# Reshaping a minibinder against the diguanylate cyclase DosC

Target, DosC from Clostridiaceae: MKKYCKLLKEKDKEILQLKKELVVWRKQASLDQMTGTMNKIEGFKKLQCEMKRALITKENITVAFIDIDRLKEVNDRLGHCAGDQLLVDVSNILKRNVRKEDFIFRFGGDEFVVVFPNTEQFQAKKIWVRICNKIEKFNTQRNLMYSISLSAGFYEYCYNKKLTLKEFIQLADLDMYREKCQKQKEF

Starting minibinder, 65 residues: GLTPEEQAEAFYEVYSEAYGDMLTPEEIREVMVERFTPEQRERLHKLAKEDPDAAFDLFLELYAQ

This is the structural model for those sequences.
Amino acid sequence: MKKYCKLLKEKDKEILQLKKELVVWRKQASLDQMTGTMNKIEGFKKLQCEMKRALITKENITVAFIDIDRLKEVNDRLGHCAGDQLLVDVSNILKRNVRKEDFIFRFGGDEFVVVFPNTEQFQAKKIWVRICNKIEKFNTQRNLMYSISLSAGFYEYCYNKKLTLKEFIQLADLDMYREKCQKQKEF
Amino acid sequence: GLTPEEQAEAFYEVYSEAYGDMLTPEEIREVMVERFTPEQRERLHKLAKEDPDAAFDLFLELYAQ
Repeated sequence: MKKYCKLLKEKDKEILQLKKELVVWRKQASLDQMTGTMNKIEGFKKLQCEMKRALITKENITVAFIDIDRLKEVNDRLGHCAGDQLLVDVSNILKRNVRKEDFIFRFGGDEFVVVFPNTEQFQAKKIWVRICNKIEKFNTQRNLMYSISLSAGFYEYCYNKKLTLKEFIQLADLDMYREKCQKQKEF
Repeated sequence: GLTPEEQAEAFYEVYSEAYGDMLTPEEIREVMVERFTPEQRERLHKLAKEDPDAAFDLFLELYAQ
């Protein structure tokens, strides 16, 4: 009796430890290892789920497509470690300045997507202004090796519109490209 | 039949005409080889020929399982 109860307690501890390890492994598999944002496929999955949910709740979704300006120049001038740090700094600023319900995933090497559930475009742009202000404050720090500059495009998905996830992201990307072209003309 | 890697490449070849910039060949191969069954890979390949949008949706649904 006592031996059997002790064995059950030992097995219960082992099960708990394995469950903890499984949670860690699942979390690591869903994240971009460099930036700690959601990885691209997890981001697509979550956006698809939000688009399906929006049909039921009758709520709009806004997406921002974000590109880091001149990351190649930072890599070329200061090395890839500096470029990696720039990516980490951007991801941290984004993560700290979006709402709890918002999520961020890394789309490419220098590209992020922010998803704003239940949010109209003008509301998302107010959040973006706050992020831009944080970036300006970051850039005023002394002894920085680089400054942060982002280009962003926005698209508001109406819950009842026939739009694929691909089209949704591409429309935000196109809007971002217009801002990037505008910046090049001004300089 | 085809190896898991060959099934993934066959899917990407058809899929990339419509969706080439959404997922890379490596991202597709990693997921399809490690997480999908031979039956799921074949289902995706056939669907991609008919309806690439539906194939992308199915890919994400299977990934979530």

The target site combines hydrophobic I41, F44, F107, L165 and I169 with lysines K40, K45, K52 and K166 and polar neighbors including E42, Q48 and T164. It is mostly helical. Every structure and outcome here is computed, and no affinity has been measured.

Each candidate is compared with the parent, the best design so far. All swaps are in the binder.

## D57E

True or false: would D57E boost predicted affinity? False; it stays about level.

In helix 4, D57 hydrogen-bonds to target Q48 through both backbone and side-chain interactions. The longer glutamate keeps only the backbone bond, suggesting that the other is dispensable. The parent stays.

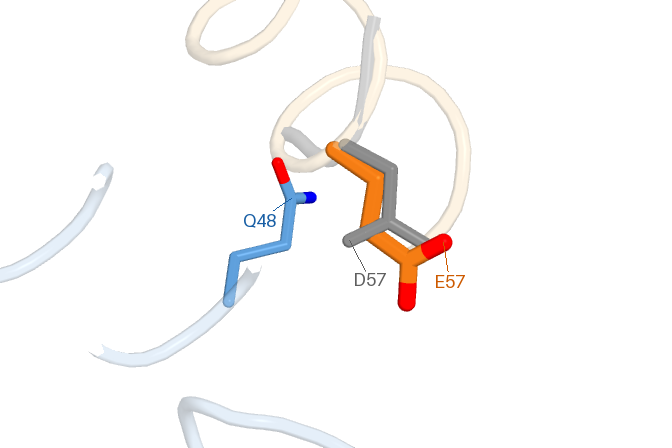
D57E beside target Q48, with the old side chain gray, the new one orange and target residues blue. Here and below, any dashes link polar atoms that lie close in one sampled model; the description keeps to bonds found in a majority of the models.

## Y19F, R43E and A54K

Can I order Y19F, R43E and A54K without risking predicted binding? No, it drops sharply.

The candidate cannot be placed reliably on the target. Y19, in helix 1, rests against target K166, and phenylalanine removes its hydroxyl. The other swaps change charges at positions without steady target contact. Any of them could be responsible.

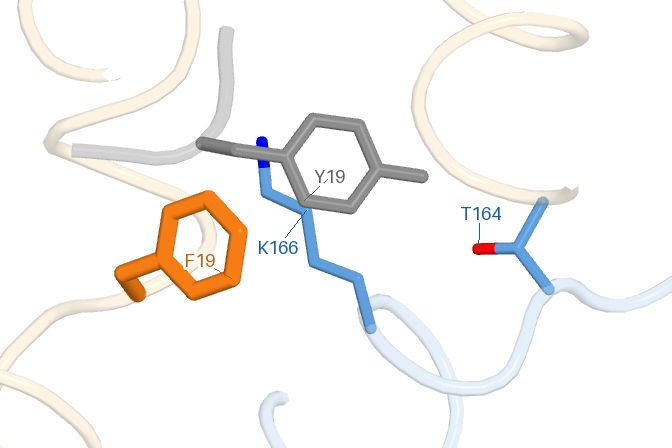
Y19F overlaid on the parent's pose, near target T164 and K166.

## Y19E

If we make Y19E, do we lose predicted affinity? Yes, it falls.

Glutamate still lies against target K166 and adds a salt bridge, while binder D57 loses its side-chain bond to Q48. Tyrosine's broad ring may suit the lysine's hydrocarbon stem better than a charge does. A new salt bridge is no guarantee of improvement.

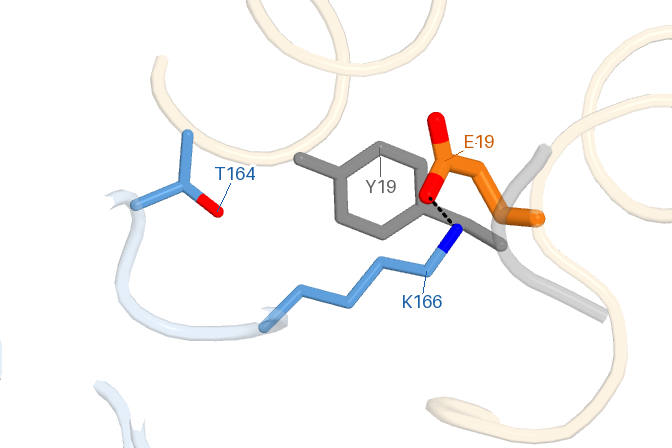
Y19E with target T164 and K166.

## A18W and L60K

How do A18W and L60K change predicted affinity? They lower it greatly.

No dependable binding arrangement emerges. A18, in helix 1, has a backbone hydrogen bond with target K166, where tryptophan may be too bulky. L60, in helix 4, sits against target F44 and Q48, where lysine would put charge beside an aromatic ring. Either could explain the loss.

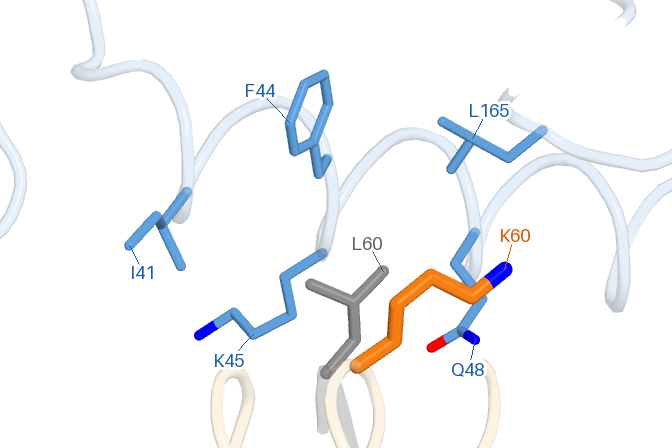
L60K overlaid on the parent's pose, among target I41, F44, K45, Q48 and L165.

## A18S and V31A

Can you say whether A18S and V31A raise predicted binding? They don't; they lower it steeply.

The binder's placement becomes uncertain. Serine adds polarity beside target K166, and alanine shortens V31, a helix 2 residue that grazes target I41. These modest changes might disturb the binder's own packing, but the contacts do not settle it.

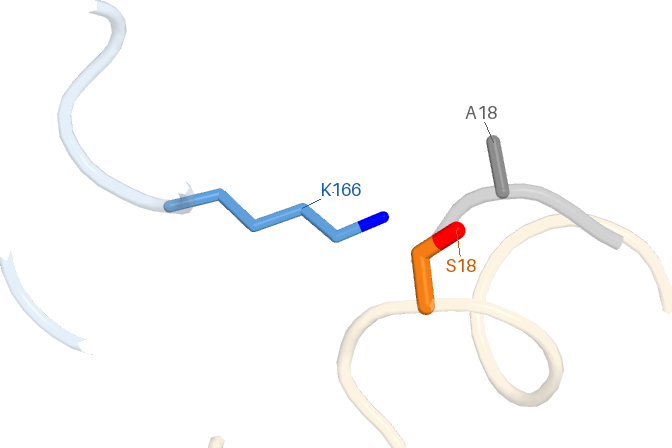
A18S overlaid on the parent's pose, beside target K166.

## M22K, F56Y and E61L

Do M22K, F56Y and E61L make a better or worse binder? A much worse one, by prediction.

No convincing complex forms in the model. M22, in helix 1, nestles among target F44, F107, K166 and I169, a largely oily setting for a new lysine. In helix 4, F56 gains a hydroxyl near target F44 and L165, and E61 gives up the charge that pairs with target K52. All are plausible liabilities.

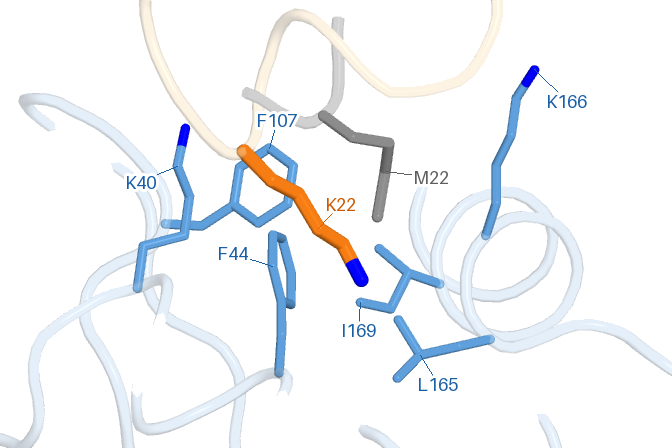
M22K overlaid on the parent's pose, among target K40, F44, F107, L165, K166 and I169.

## L60M and E61P

True or false: would L60M and E61P boost predicted affinity? False; it goes far down.

The candidate has no trustworthy placement. Methionine keeps position 60 hydrophobic but changes its shape against target F44. Proline cannot make E61's salt bridge to target K52 and may distort helix 4, so methionine cannot be judged separately.

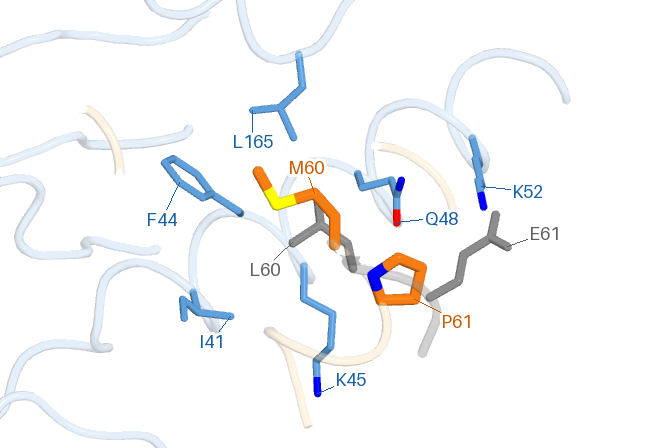
L60M and E61P overlaid on the parent's pose, near target F44, Q48 and K52.

## T3S and A64G

Can I order T3S and A64G without risking predicted binding? Yes, it should improve.

Loop position 3 has no steady target contact before or after. At the end of helix 4, A64 leans on target K45, which glycine only brushes. Binder D57 also loses its side-chain bond to Q48. These reduced contacts do not explain the gain. Both swaps enter the new parent.

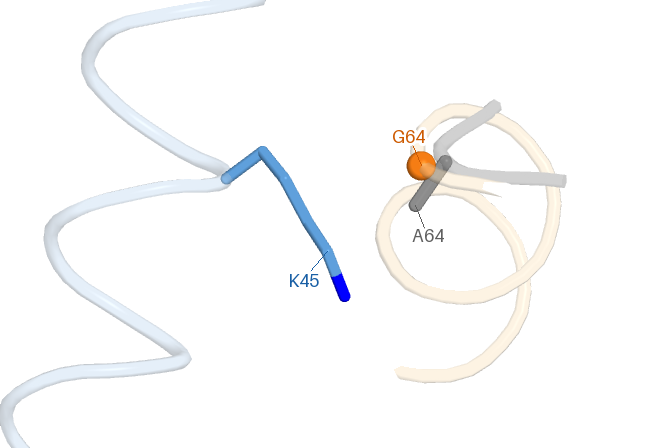
A64G beside target K45.

## T24W and D57F

If we make T24W and D57F, do we lose predicted affinity? Yes, a great deal.

The model finds no reliable fit. Loop residue T24 has no steady target contact, while D57 retains its backbone bond with target Q48. Large aromatic rings at these formerly polar positions could crowd the interface or disturb the fold.

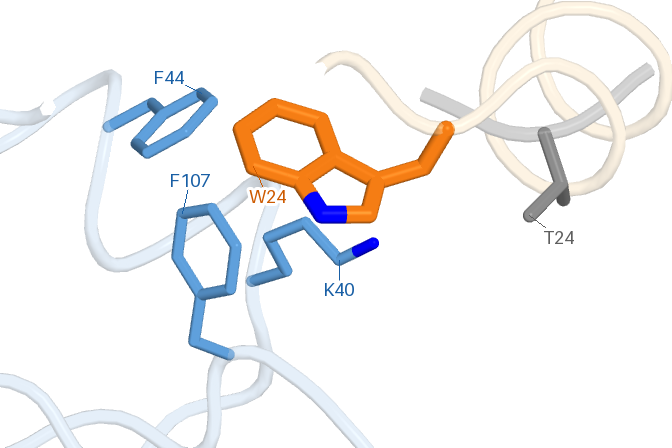
T24W near target K40, F44 and F107.

## L23D, D57H and L60K

How do L23D, D57H and L60K change predicted affinity? They reduce it drastically.

The binding arrangement is again unresolved. Loop residue L23 covers target I41 and F44, and L60 meets target F44, K45 and Q48. Charging both leucines probably spoils this hydrophobic cover, though histidine replacing the acid beside target Q48 may contribute.

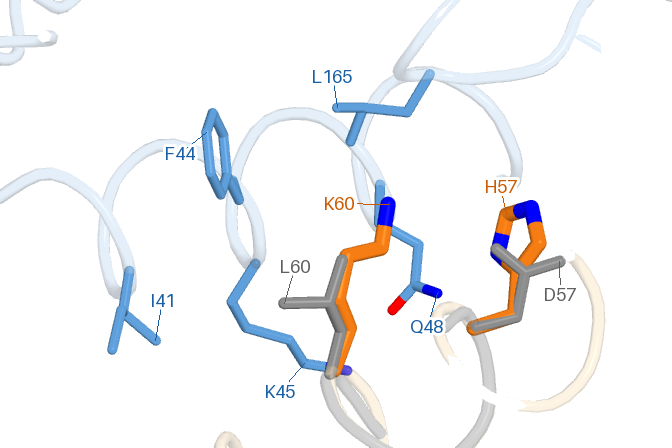
L60K and D57H overlaid on the parent's pose, near target F44, K45 and Q48.

## D57E and E61L

Can you say whether D57E and E61L raise predicted binding? They don't; it falls heavily.

The candidate lacks a credible position on the target. D57E alone was tolerated beside target Q48, albeit in an earlier parent. Suspicion therefore falls on E61L, which cannot form the salt bridge to target K52.

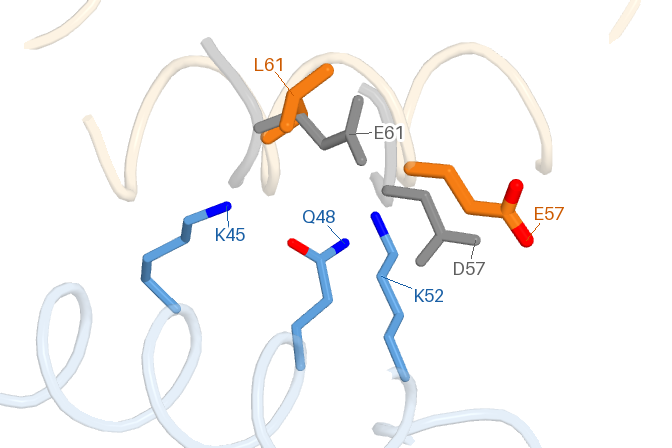
E61L and D57E overlaid on the parent's pose, with target K45, Q48 and K52.

## S16K

Does S16K make a better or worse binder? A better one, by prediction.

Neither residue at this helix 1 position makes steady target contact, so the contacts offer no explanation. Lysine favors helices more than serine does and might steady the segment carrying A18 and Y19. This candidate becomes the parent.

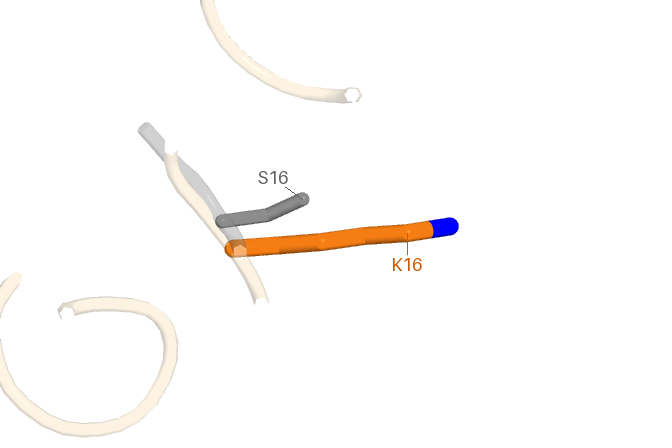
S16K, with no target residue close enough to be drawn.

## V14N, E17K and D53E

True or false: would V14N, E17K and D53E boost predicted affinity? False; it drops substantially.

Helix 1 positions 14 and 17 remain without steady target contact. In helix 4, D53 rests on target T164, which glutamate scarcely reaches. Binder D57 regains its side-chain bond to Q48, but the binder-to-target contacts F56–L165, the E61–K52 salt bridge and the Y63–E42 hydrogen bond disappear. Helix 4 may have shifted, though no single swap can be blamed.

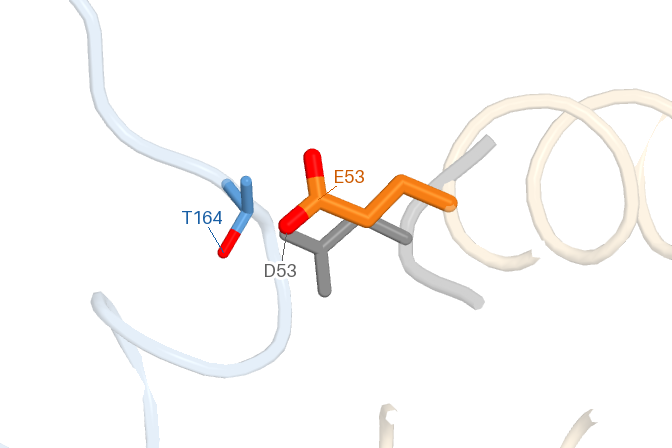
D53E beside target T164.

## Y15I, H45Y and D57E

Can I order Y15I, H45Y and D57E without risking predicted binding? Yes, it is expected to improve.

Binder positions 15 and 45, in helices 1 and 3, have no steady target contact before or after. E57 preserves the backbone bond with target Q48, and binder F59 newly settles against target I41. That added hydrophobic contact may help, but cannot be traced to one swap. All three are carried forward.

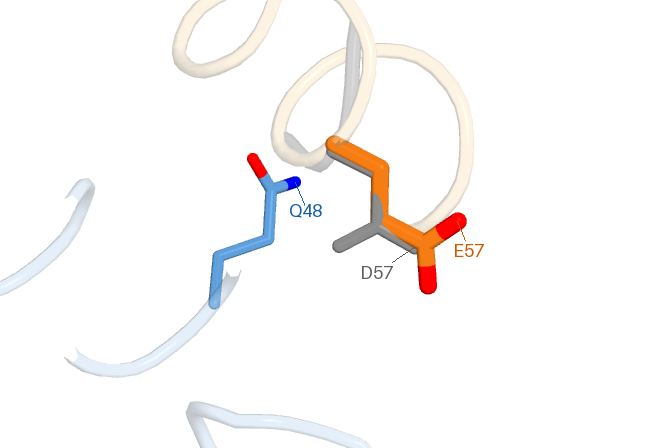
D57E beside target Q48.

## A18V, Y19Q and A54K

If we make A18V, Y19Q and A54K, do we lose predicted affinity? Yes, by a wide margin.

V18 and Q19 only skim target K166, losing the backbone bond and the ring contact. Position 54 still makes no steady contact. Binder M22, E57 and E61 gain contacts with target L165, Q48 and K45, respectively, but M22 leaves F107, F56 leaves F44 and F59 leaves I41. The binder appears to sit less well on the hydrophobic patch. The parent stays.

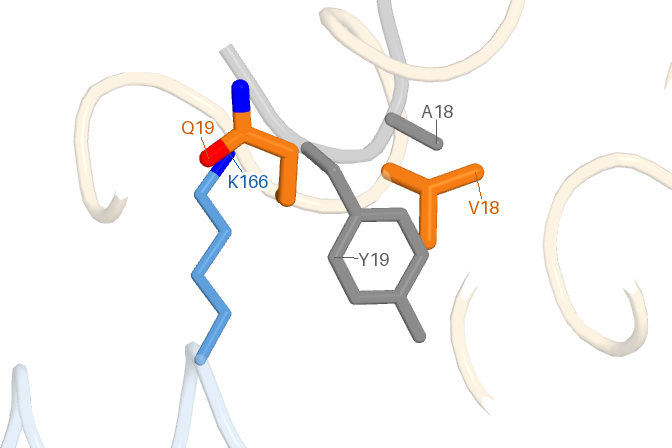
A18V and Y19Q beside target K166, with the parent overlaid on the candidate's pose.

## The resulting design and what DosC favors

The best design carries T3S, Y15I, S16K, H45Y, D57E and A64G. Its interface is modelled confidently, and it is predicted to bind far better than the start.

Final sequence: GLSPEEQAEAFYEVIKEAYGDMLTPEEIREVMVERFTPEQRERLYKLAKEDPDAAFELFLELYGQ

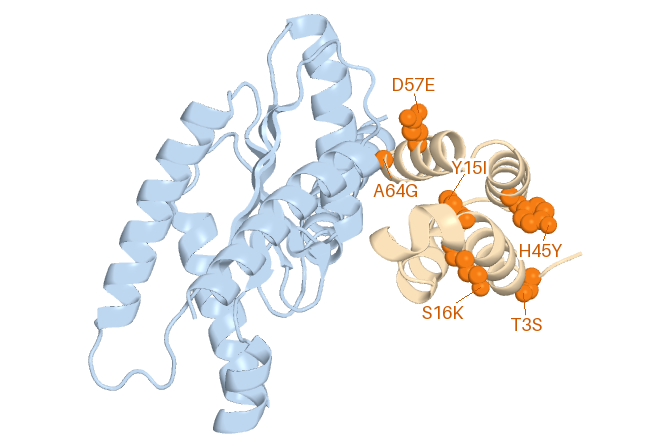
The final complex, with the target pale blue, the binder pale orange and changed side chains as orange spheres.

The predictions favor hydrophobic cover for target I41, F44, F107 and L165, supplied by binder M22, L23, V31, F56, F59 and L60. Around it, they favor acids at binder 27 and 61 facing target K40 and K52, and Y63 lying along I41 and K45 while hydrogen-bonding to E42. Small A18 and aromatic Y19 suit target K166, D53 meets T164, and either acid serves at 57 beside Q48.

They argue against charging the hydrophobic patch, removing the acid at 61, or trading Y19 for glutamate, although only the last was tested alone. Positions without steady target contact also deserve attention, since every predicted improvement includes a swap at one.